# Side-chain swaps in a nanobody against a Deinococcus DUF2384 protein

The starting design is a 113-residue nanobody (VHH) set against a largely helical surface of a DUF2384 domain-containing protein from Deinococcus, possibly just one domain of it.

Target: MNAHAHSQQPQAPRADLARILETEDYSLENIEAVALSLGGRQGADHFLNKRFPELGGRTPEEAVNDGDGEGVMYFLLRF

Starting design: QVQLQESGGGLVQPGGSLRLSCAASGTLSDLLALGWYRQAPGKERELVASILSSGITEYAESVEGRFTISRDNVKNTLYLQMNSLKPEDTAMYYCRDILRNSWGQGTQVTVSS

This is the structural model for those sequences.
């Protein structure tokens, strides 16, 4: 039994990125979390609020809602 | 499909060092998130270190400061430099393409006097 369930949060501010990617859960919440890890609040806001030709002229939210969350995550990781 | 093959494991004394390698096949641009995992007997497989194509790395608390993950995109190879090894680092070590959920076969690291 690992007694450290809550002790990791203050010491590993970006420790969850690989765990997020492992889930293959491409929700907007997880995409935002990855964007924050890559570029901070400013980088995440820039990404989330823009329309991209690579997403067919859609924002990340629109693309996720269309079922293309995997594509959004892959696009994000290539920045 | 990416294929992964680990090497570099072995027997080493406490305080010693090893460098693990993971040779990858396939298109390098598709390797956006890579990681090293380990599994000790009777334990769950756990993340040791990860690296994104951007160069951002993450480490398990137990290895931070002792292990360094890196990648050579020309050689299409992922590395894990392991320093100051301890008996609790004994495990089978695996590399993984995290986004495609592809695993290597594993390489054994045994730290014992």
């Amino acid at each position: 039994m690992n007694a450290h369930a809550h002790s990791q949060q203050p010491q590993a501010p970006r420790a969850d990125l690989a765990r997020i990617l492992e889930t293959e859960d491409y929700s907007l919440e997880n995409i935002e979390a990855v964007a924050l890890s890559l570029g901070g609040r400013q980088g995440a806001d820039h990404f989330l609020n823009k329309r991209f030709p690579e997403l067919g002229g859609r924002t990340p939210e629109e693309a996720v809602n269309d079922g293309d969350g995997e594509g959004v995550m892959y696009f994000l990781l290539r920045f | 499909q990416v294929q992964l093959q680990e090497s570099g494991g072995g027997l080493v004394q406490p305080g010693g060092s090893l460098r693990l390698s993971c040779a990858a096949s396939g298109t390098l641009s598709d390797l956006l998130a890579l990681g090293w995992y380990r599994q000790a007997p009777g334990k769950e497989r756990e993340l040791v270190a990860s690296i994104l194509s951007s160069g951002i790395t993450e480490y398990a608390e137990s290895v931070e400061g002792r292990f360094t993950i890196s990648r050579d995109n020309v050689k299409n190879t992922l590395y894990l430099q392991m320093n100051s090894l301890k008996p609790e680092d004994t495990a089978m070590y695996y590399c993984r393409d995290i986004l495609r959920n592809s695993w290597g076969q594993g390489t054994q690291v045994t730290v014992s006097s």

Numbering is sequential along each chain, not an antibody scheme. In CDR1, the binder's Leu32 rests on the target's Tyr74, Leu77 and Arg78. CDR2 meets the target around Leu17, Leu38 and Leu77. In CDR3, Ile98 and Leu99 cover the target's Leu21, while Arg96 and framework Tyr37 engage its Glu22.

All structures and binding effects here are computed from a model's assessment of the interface, not measured. Swaps are always in the binder, and each mutant is compared with the parent sequence, the best design so far.

## L32V and L52S

What follows from shortening leucines in CDR1 and CDR2?

Prediction: This mutant is expected to be a much weaker binder, with no reliable pose. Leu32 covers the target's Tyr74, Leu77 and Arg78, and Leu52 its Leu17, so smaller side chains may leave gaps.

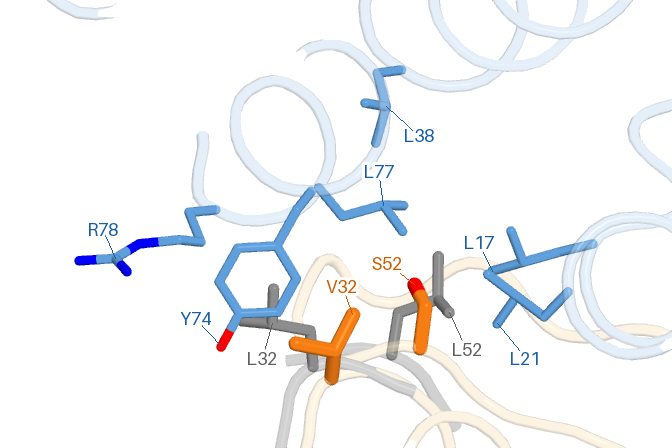
L32V and L52S near target Leu17, Tyr74, Leu77 and Arg78, with old side chains gray, new ones orange and target residues blue. Each close-up shows one of several predicted models, with close polar atoms joined by dashes; some don't hold up in repeat predictions, and the text doesn't count them.

## L32F and L52W

What if both leucines become aromatic?

Prediction: Predicted binding is far weaker, again without a dependable pose. The rings may crowd the target surface that the leucines cover, though either swap could be responsible.

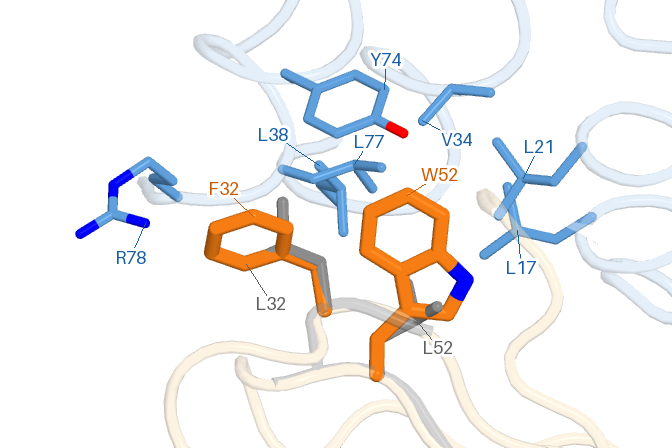
L32F and L52W laid onto the parent's pose, near target Leu17, Tyr74 and Leu77.

## A33V and I98V

How do valines fare in CDR1 and CDR3?

Prediction: The pair is predicted to diminish binding sharply. Ala33 grazes the target's Leu21, and Ile98 lies against Leu21 and Glu22. With no trustworthy mutant structure, crowding at 33 and lost packing at 98 both remain possible.

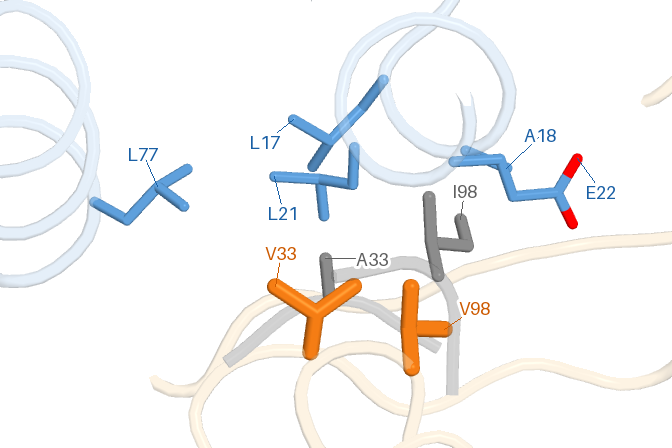
A33V and I98V beside target Leu21 and Glu22.

## Y59I and L99W

What do isoleucine in CDR2 and tryptophan in CDR3 bring?

Prediction: Predicted binding is stronger. Trp99 keeps leucine's contacts with the target's Leu21, Tyr74 and Leu77 and adds Tyr26, Glu70 and Met73, although binder Leu52 and Ile98 lose packing. Neither residue at 59 steadily touches the target, so the broad indole ring is the likelier cause. This mutant becomes the parent sequence.

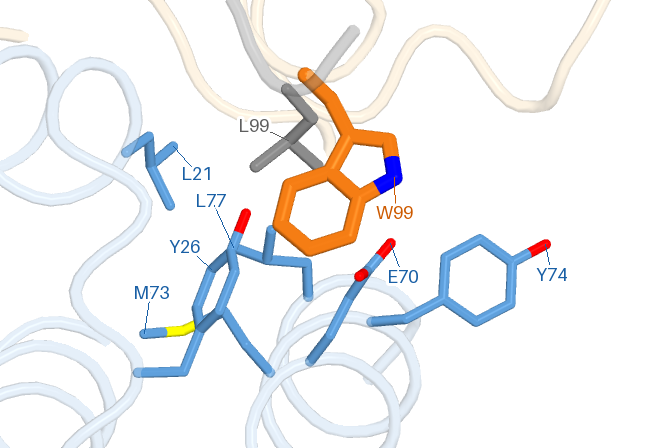
L99W among target Leu21, Tyr26, Glu70, Met73, Tyr74 and Leu77.

## I56L and R96E

How does a leucine in CDR2 combine with a charge reversal in CDR3?

Prediction: The swaps are predicted to weaken binding greatly, and no credible pose emerges. Ile56 touches the target's Leu38, while Arg96 forms a salt bridge with its Glu22. Replacing that bridge with two facing acids is the more probable problem.

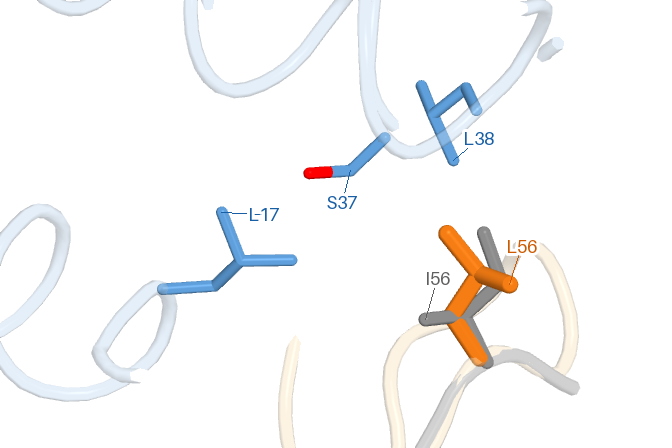
I56L laid onto the parent's pose, near target Leu17, Ser37 and Leu38.

## I98M and R100Y

What happens with methionine and tyrosine in CDR3?

Prediction: A weaker binder is expected. Met98 packs against the target's Ala18 and Leu21, which Ile98 only brushes, and position 100 still has no steady contact. However, binder Tyr37 and Ser53 lose hydrogen bonds and Leu47 loses packing, perhaps outweighing the gain.

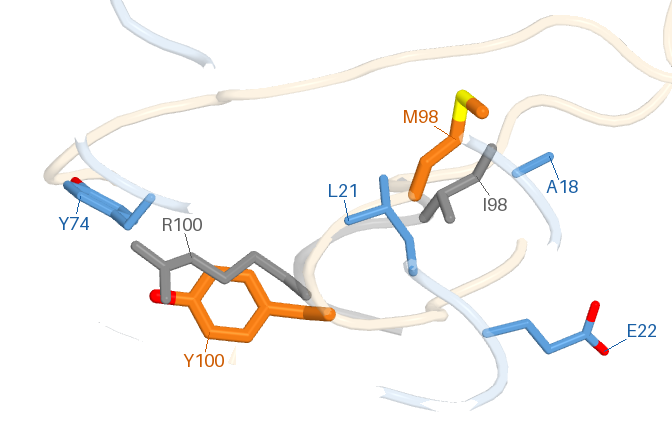
I98M and R100Y with target Ala18, Leu21, Glu22 and Tyr74.

## S54G and W99L

What comes of glycine in CDR2 with leucine back at 99?

Prediction: Predicted binding is much weaker, and the pose is uncertain. Leucine probably cannot span the patch that Trp99 covers. Ser54 only skims the target's Leu38, but glycine could also loosen CDR2.

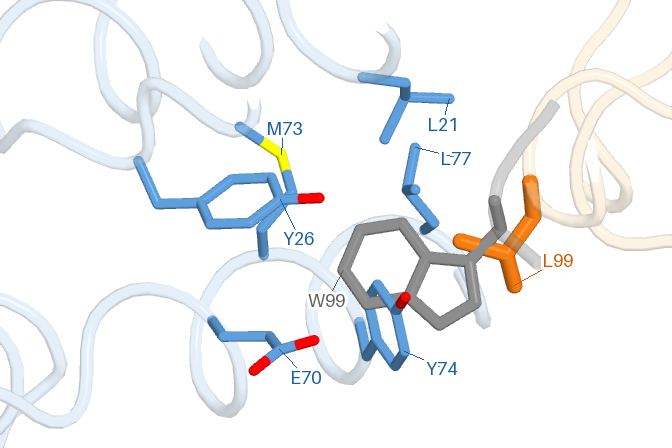
W99L among target Leu21, Tyr26, Met73, Tyr74 and Leu77.

## R96N and R100W

What if two CDR3 arginines become neutral?

Prediction: This is predicted to diminish binding severely, leaving no reliable pose. Arg100 has no steady target contact, so suspicion falls on Asn96, which lacks the charge to form a salt bridge with the target's Glu22.

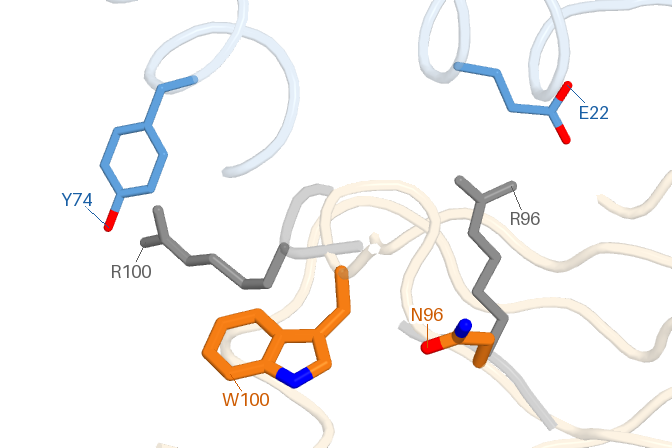
R96N and R100W laid onto the parent's pose, with target Glu22 and Tyr74.

## D30E, S50L and I56L

How does a longer acid in CDR1 fare alongside two CDR2 leucines?

Prediction: The trio is predicted to boost binding. Ser50 hardly reaches the target's Ala18, whereas Leu50 packs on both Leu17 and Ala18. Leu56 adds the target's Leu17 and Ser37 to its Leu38 contact, while Glu30 loses aspartate's faint touch on Tyr74 and Arg78. Fuller nonpolar cover around Leu17 plausibly explains the gain. All three swaps enter the parent sequence.

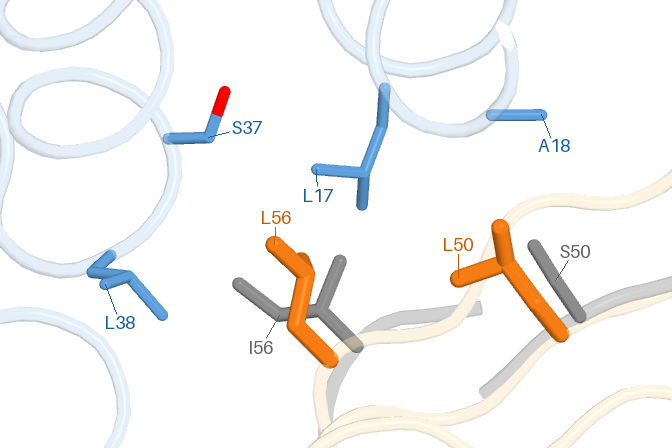
S50L and I56L with target Leu17, Ala18, Ser37 and Leu38.

## E58Y and I98F

What do aromatic rings do at CDR2 position 58 and CDR3 position 98?

Prediction: The mutant is expected to be a far weaker binder. Tyr58 leans on the target's Arg14, Ala15 and Ala18 but loses glutamate's hydrogen bond to the Ala18 backbone. Phe98 still touches the target's Leu21, yet binder Arg96 loses its salt bridge. Those polar losses seem to outweigh new contacts elsewhere.

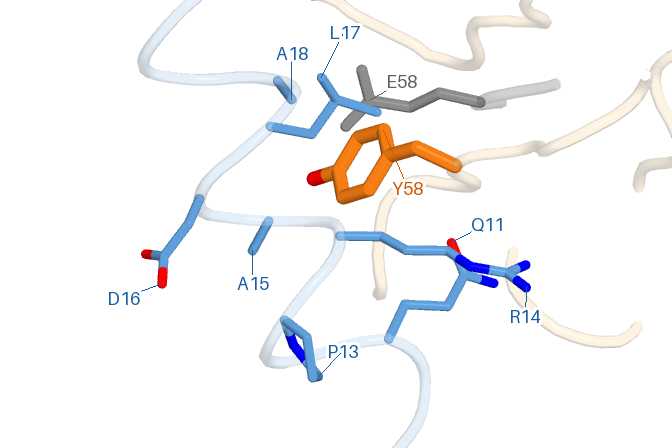
E58Y near target Arg14, Ala15, Leu17 and Ala18.

## L56V and I98T

What about smaller, branched residues in CDR2 and CDR3?

Prediction: Together they are predicted to strengthen binding. Val56 keeps the target's Ser37 and Leu38 but releases Leu17, and Thr98 retains Leu21. Binder Glu30 gains a hydrogen bond to the target's Tyr74 and a salt bridge with Arg78, so the benefit may be indirect. Both swaps carry forward.

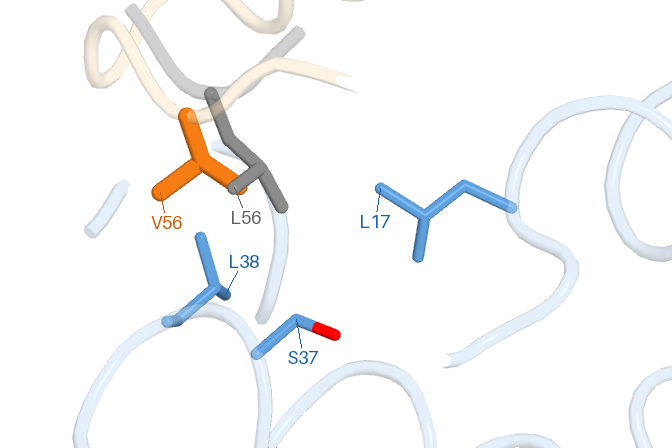
L56V beside target Leu17, Ser37 and Leu38.

## S53A, I59Y and W99I

How do alanine and a restored tyrosine in CDR2 combine with isoleucine in CDR3?

Prediction: Predicted binding is substantially weaker. Ile99 retains only the target's Tyr74 from tryptophan's broad footprint, and Ala53 lacks the hydroxyl to bond with the Leu77 backbone. Binder Glu30 also loses its polar contacts. Position 59 still makes no steady contact, so the other two swaps are likelier causes.

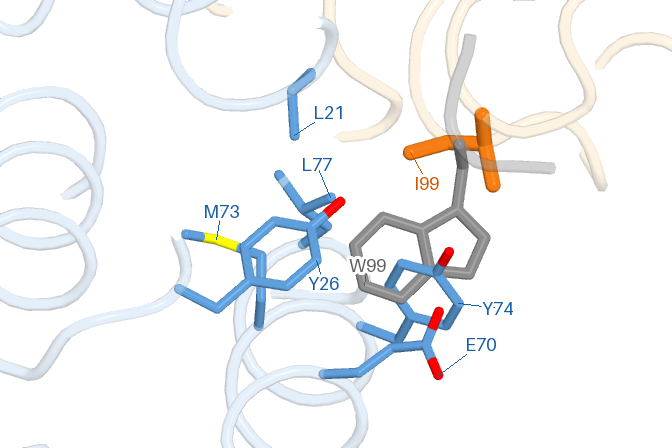
W99I among target Leu21, Tyr26, Met73, Tyr74 and Leu77.

## S54G and R96N

What results from pairing glycine in CDR2 with asparagine in CDR3?

Prediction: A much weaker binder is expected, with no settled pose. Ser54 only grazes the target's Leu38 and Phe79, whereas Arg96 pairs with Glu22. Losing that bridge is the simplest explanation, although glycine may contribute.

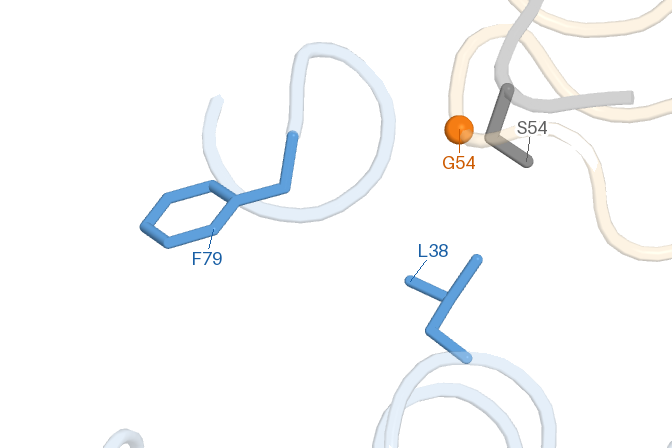
S54G near target Leu38 and Phe79.

## L50S and T98I

What if these CDR2 and CDR3 positions regain their starting residues?

Prediction: The reversions are predicted to weaken binding markedly. Ile98 touches the target's Leu21 just as threonine does, but Ser50 loses Leu17 and scarcely reaches Ala18. Uncovering that nonpolar spot is the probable cost.

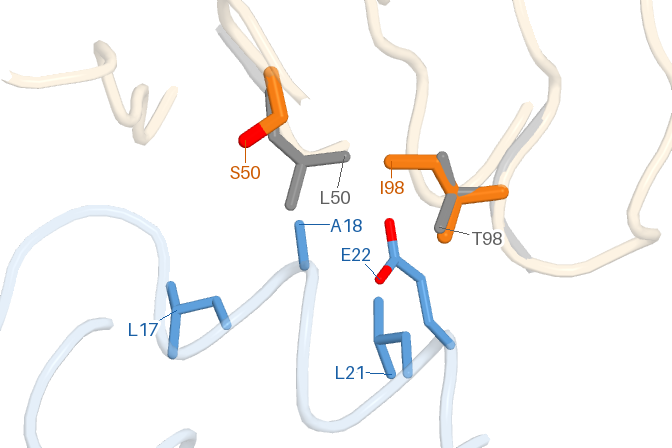
L50S and T98I with target Leu17, Ala18 and Leu21.

## E30F and R100W

How do aromatics fare in place of charges in CDR1 and CDR3?

Prediction: Predicted binding is far weaker, and no pose is dependable. Phe30 cannot reproduce glutamate's bonds to the target's Tyr74 and Arg78. Trp100 has now appeared in two much weaker mutants, so it too may be at fault.

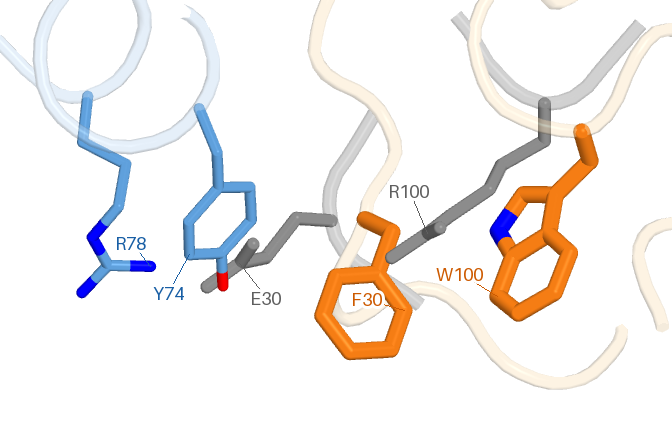
E30F and R100W laid onto the parent's pose, near target Tyr74 and Arg78.

## L32V, L52I and E58R

What follows from replacing leucines in CDR1 and CDR2 while reversing a CDR2 charge?

Prediction: These swaps are predicted to diminish binding greatly. The pose shifts, and although Val32 keeps its contacts, Ile52 trades the target's Leu17 and Leu77 for Leu38. Arg58 bonds to the target's Ser37 backbone instead of those of Leu17 and Ala18. Glutamate's backbone bonds apparently matter more than its repulsion from the target's Asp16.

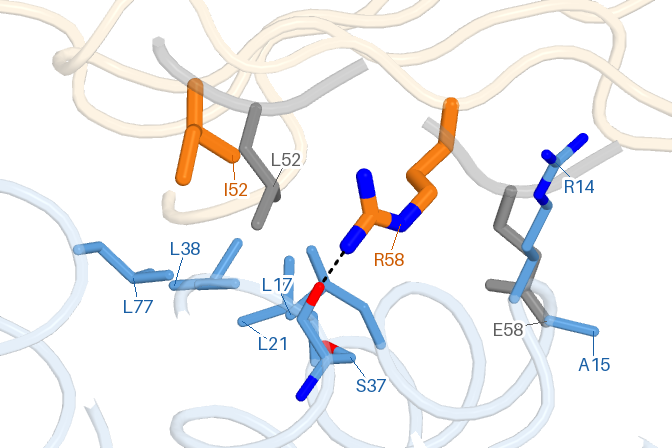
L52I and E58R near target Leu17, Ser37, Leu38 and Leu77.

## S53R and T98I

What does arginine in CDR2 do with isoleucine restored in CDR3?

Prediction: This mutant is expected to be a stronger binder. Ser53 bonds to the target's Leu77 backbone, whereas Arg53 bonds to the Arg78 backbone and packs against that residue despite their like charges. Ile98 keeps the contact with the target's Leu21, and binder Glu30 loses its polar bonds. Arginine's reach may explain the gain, though it is not isolated. This becomes the parent sequence.

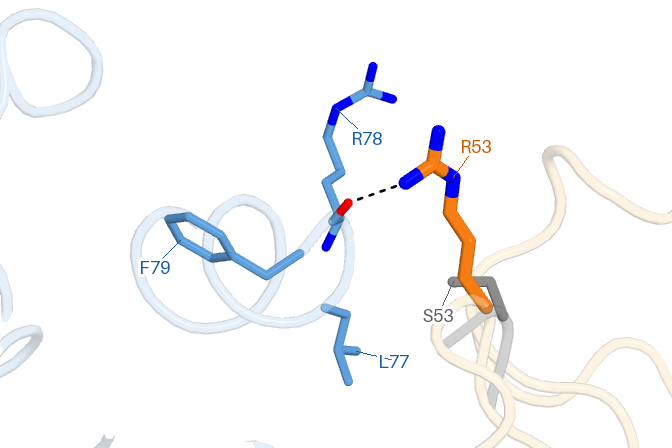
S53R beside target Leu77, Arg78 and Phe79.

## L50S and R53A

What happens when two CDR2 side chains shrink?

Prediction: Predicted binding is much weaker. Ser50 again gives up packing on the target's Leu17 and Ala18, while Ala53 loses Arg78 and merely brushes Leu77. Both losses probably count.

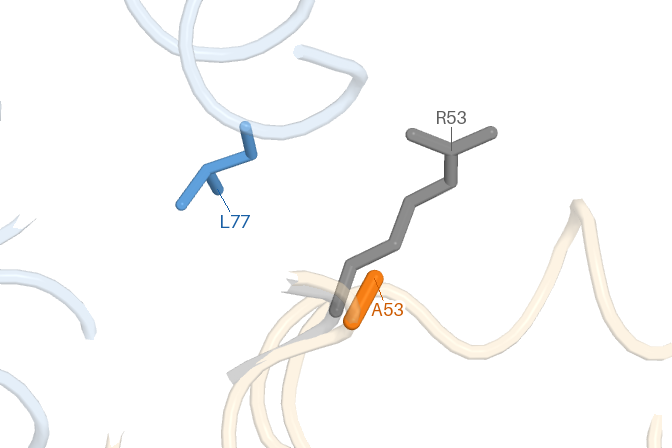
R53A near target Leu77, with the parent laid onto the mutant's pose.

## R53A and W99V

How does alanine in CDR2 combine with valine in CDR3?

Prediction: The pair is predicted to weaken binding sharply. Ala53 loses the bond to the target's Arg78 backbone, and Val99 reaches only Tyr74, apparently too small to cover tryptophan's patch.

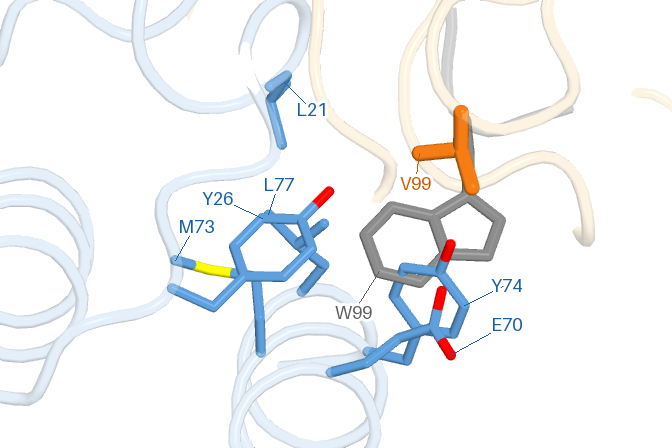
W99V among target Leu21, Tyr26, Met73, Tyr74 and Leu77.

## The final design and what the target wants

The best design carries D30E, S50L, S53R, I56V, Y59I and L99W. Its interface is confidently modelled, and its predicted binding is far stronger than the starting design's.

Final design: QVQLQESGGGLVQPGGSLRLSCAASGTLSELLALGWYRQAPGKERELVALILRSGVTEIAESVEGRFTISRDNVKNTLYLQMNSLKPEDTAMYYCRDIWRNSWGQGTQVTVSS

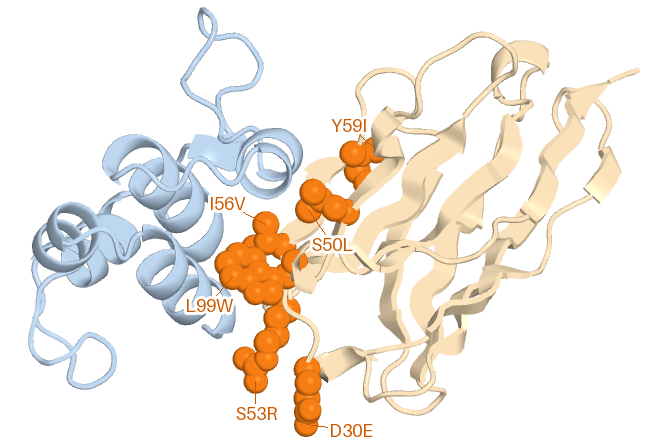
The final complex, with the target pale blue, the binder pale orange and side chains that differ from the start as orange spheres.

The predictions favor broad nonpolar cover: tryptophan at binder position 99 across the target's Leu21, Tyr26, Met73, Tyr74 and Leu77, leucines at 50 and 52 over its Leu17, and leucine at 32 against its Tyr74, Leu77 and Arg78. Modest side chains suit 56 (valine or leucine) and 98 (isoleucine or threonine).

They also favor polar anchors: binder Arg96 and Tyr37 at the target's Glu22, Glu58 at its Leu17 and Ala18 backbone, and Arg53 at its Arg78 backbone. Binder Glu30's bonds come and go, so they appear less essential.

The predictions argue against shrinking 50 or 99, placing alanine at 53, removing the positive charge at 96, or replacing Glu58 with tyrosine or arginine. Because every mutant combines swaps, these preferences are inferences from recurring patterns and modelled contacts.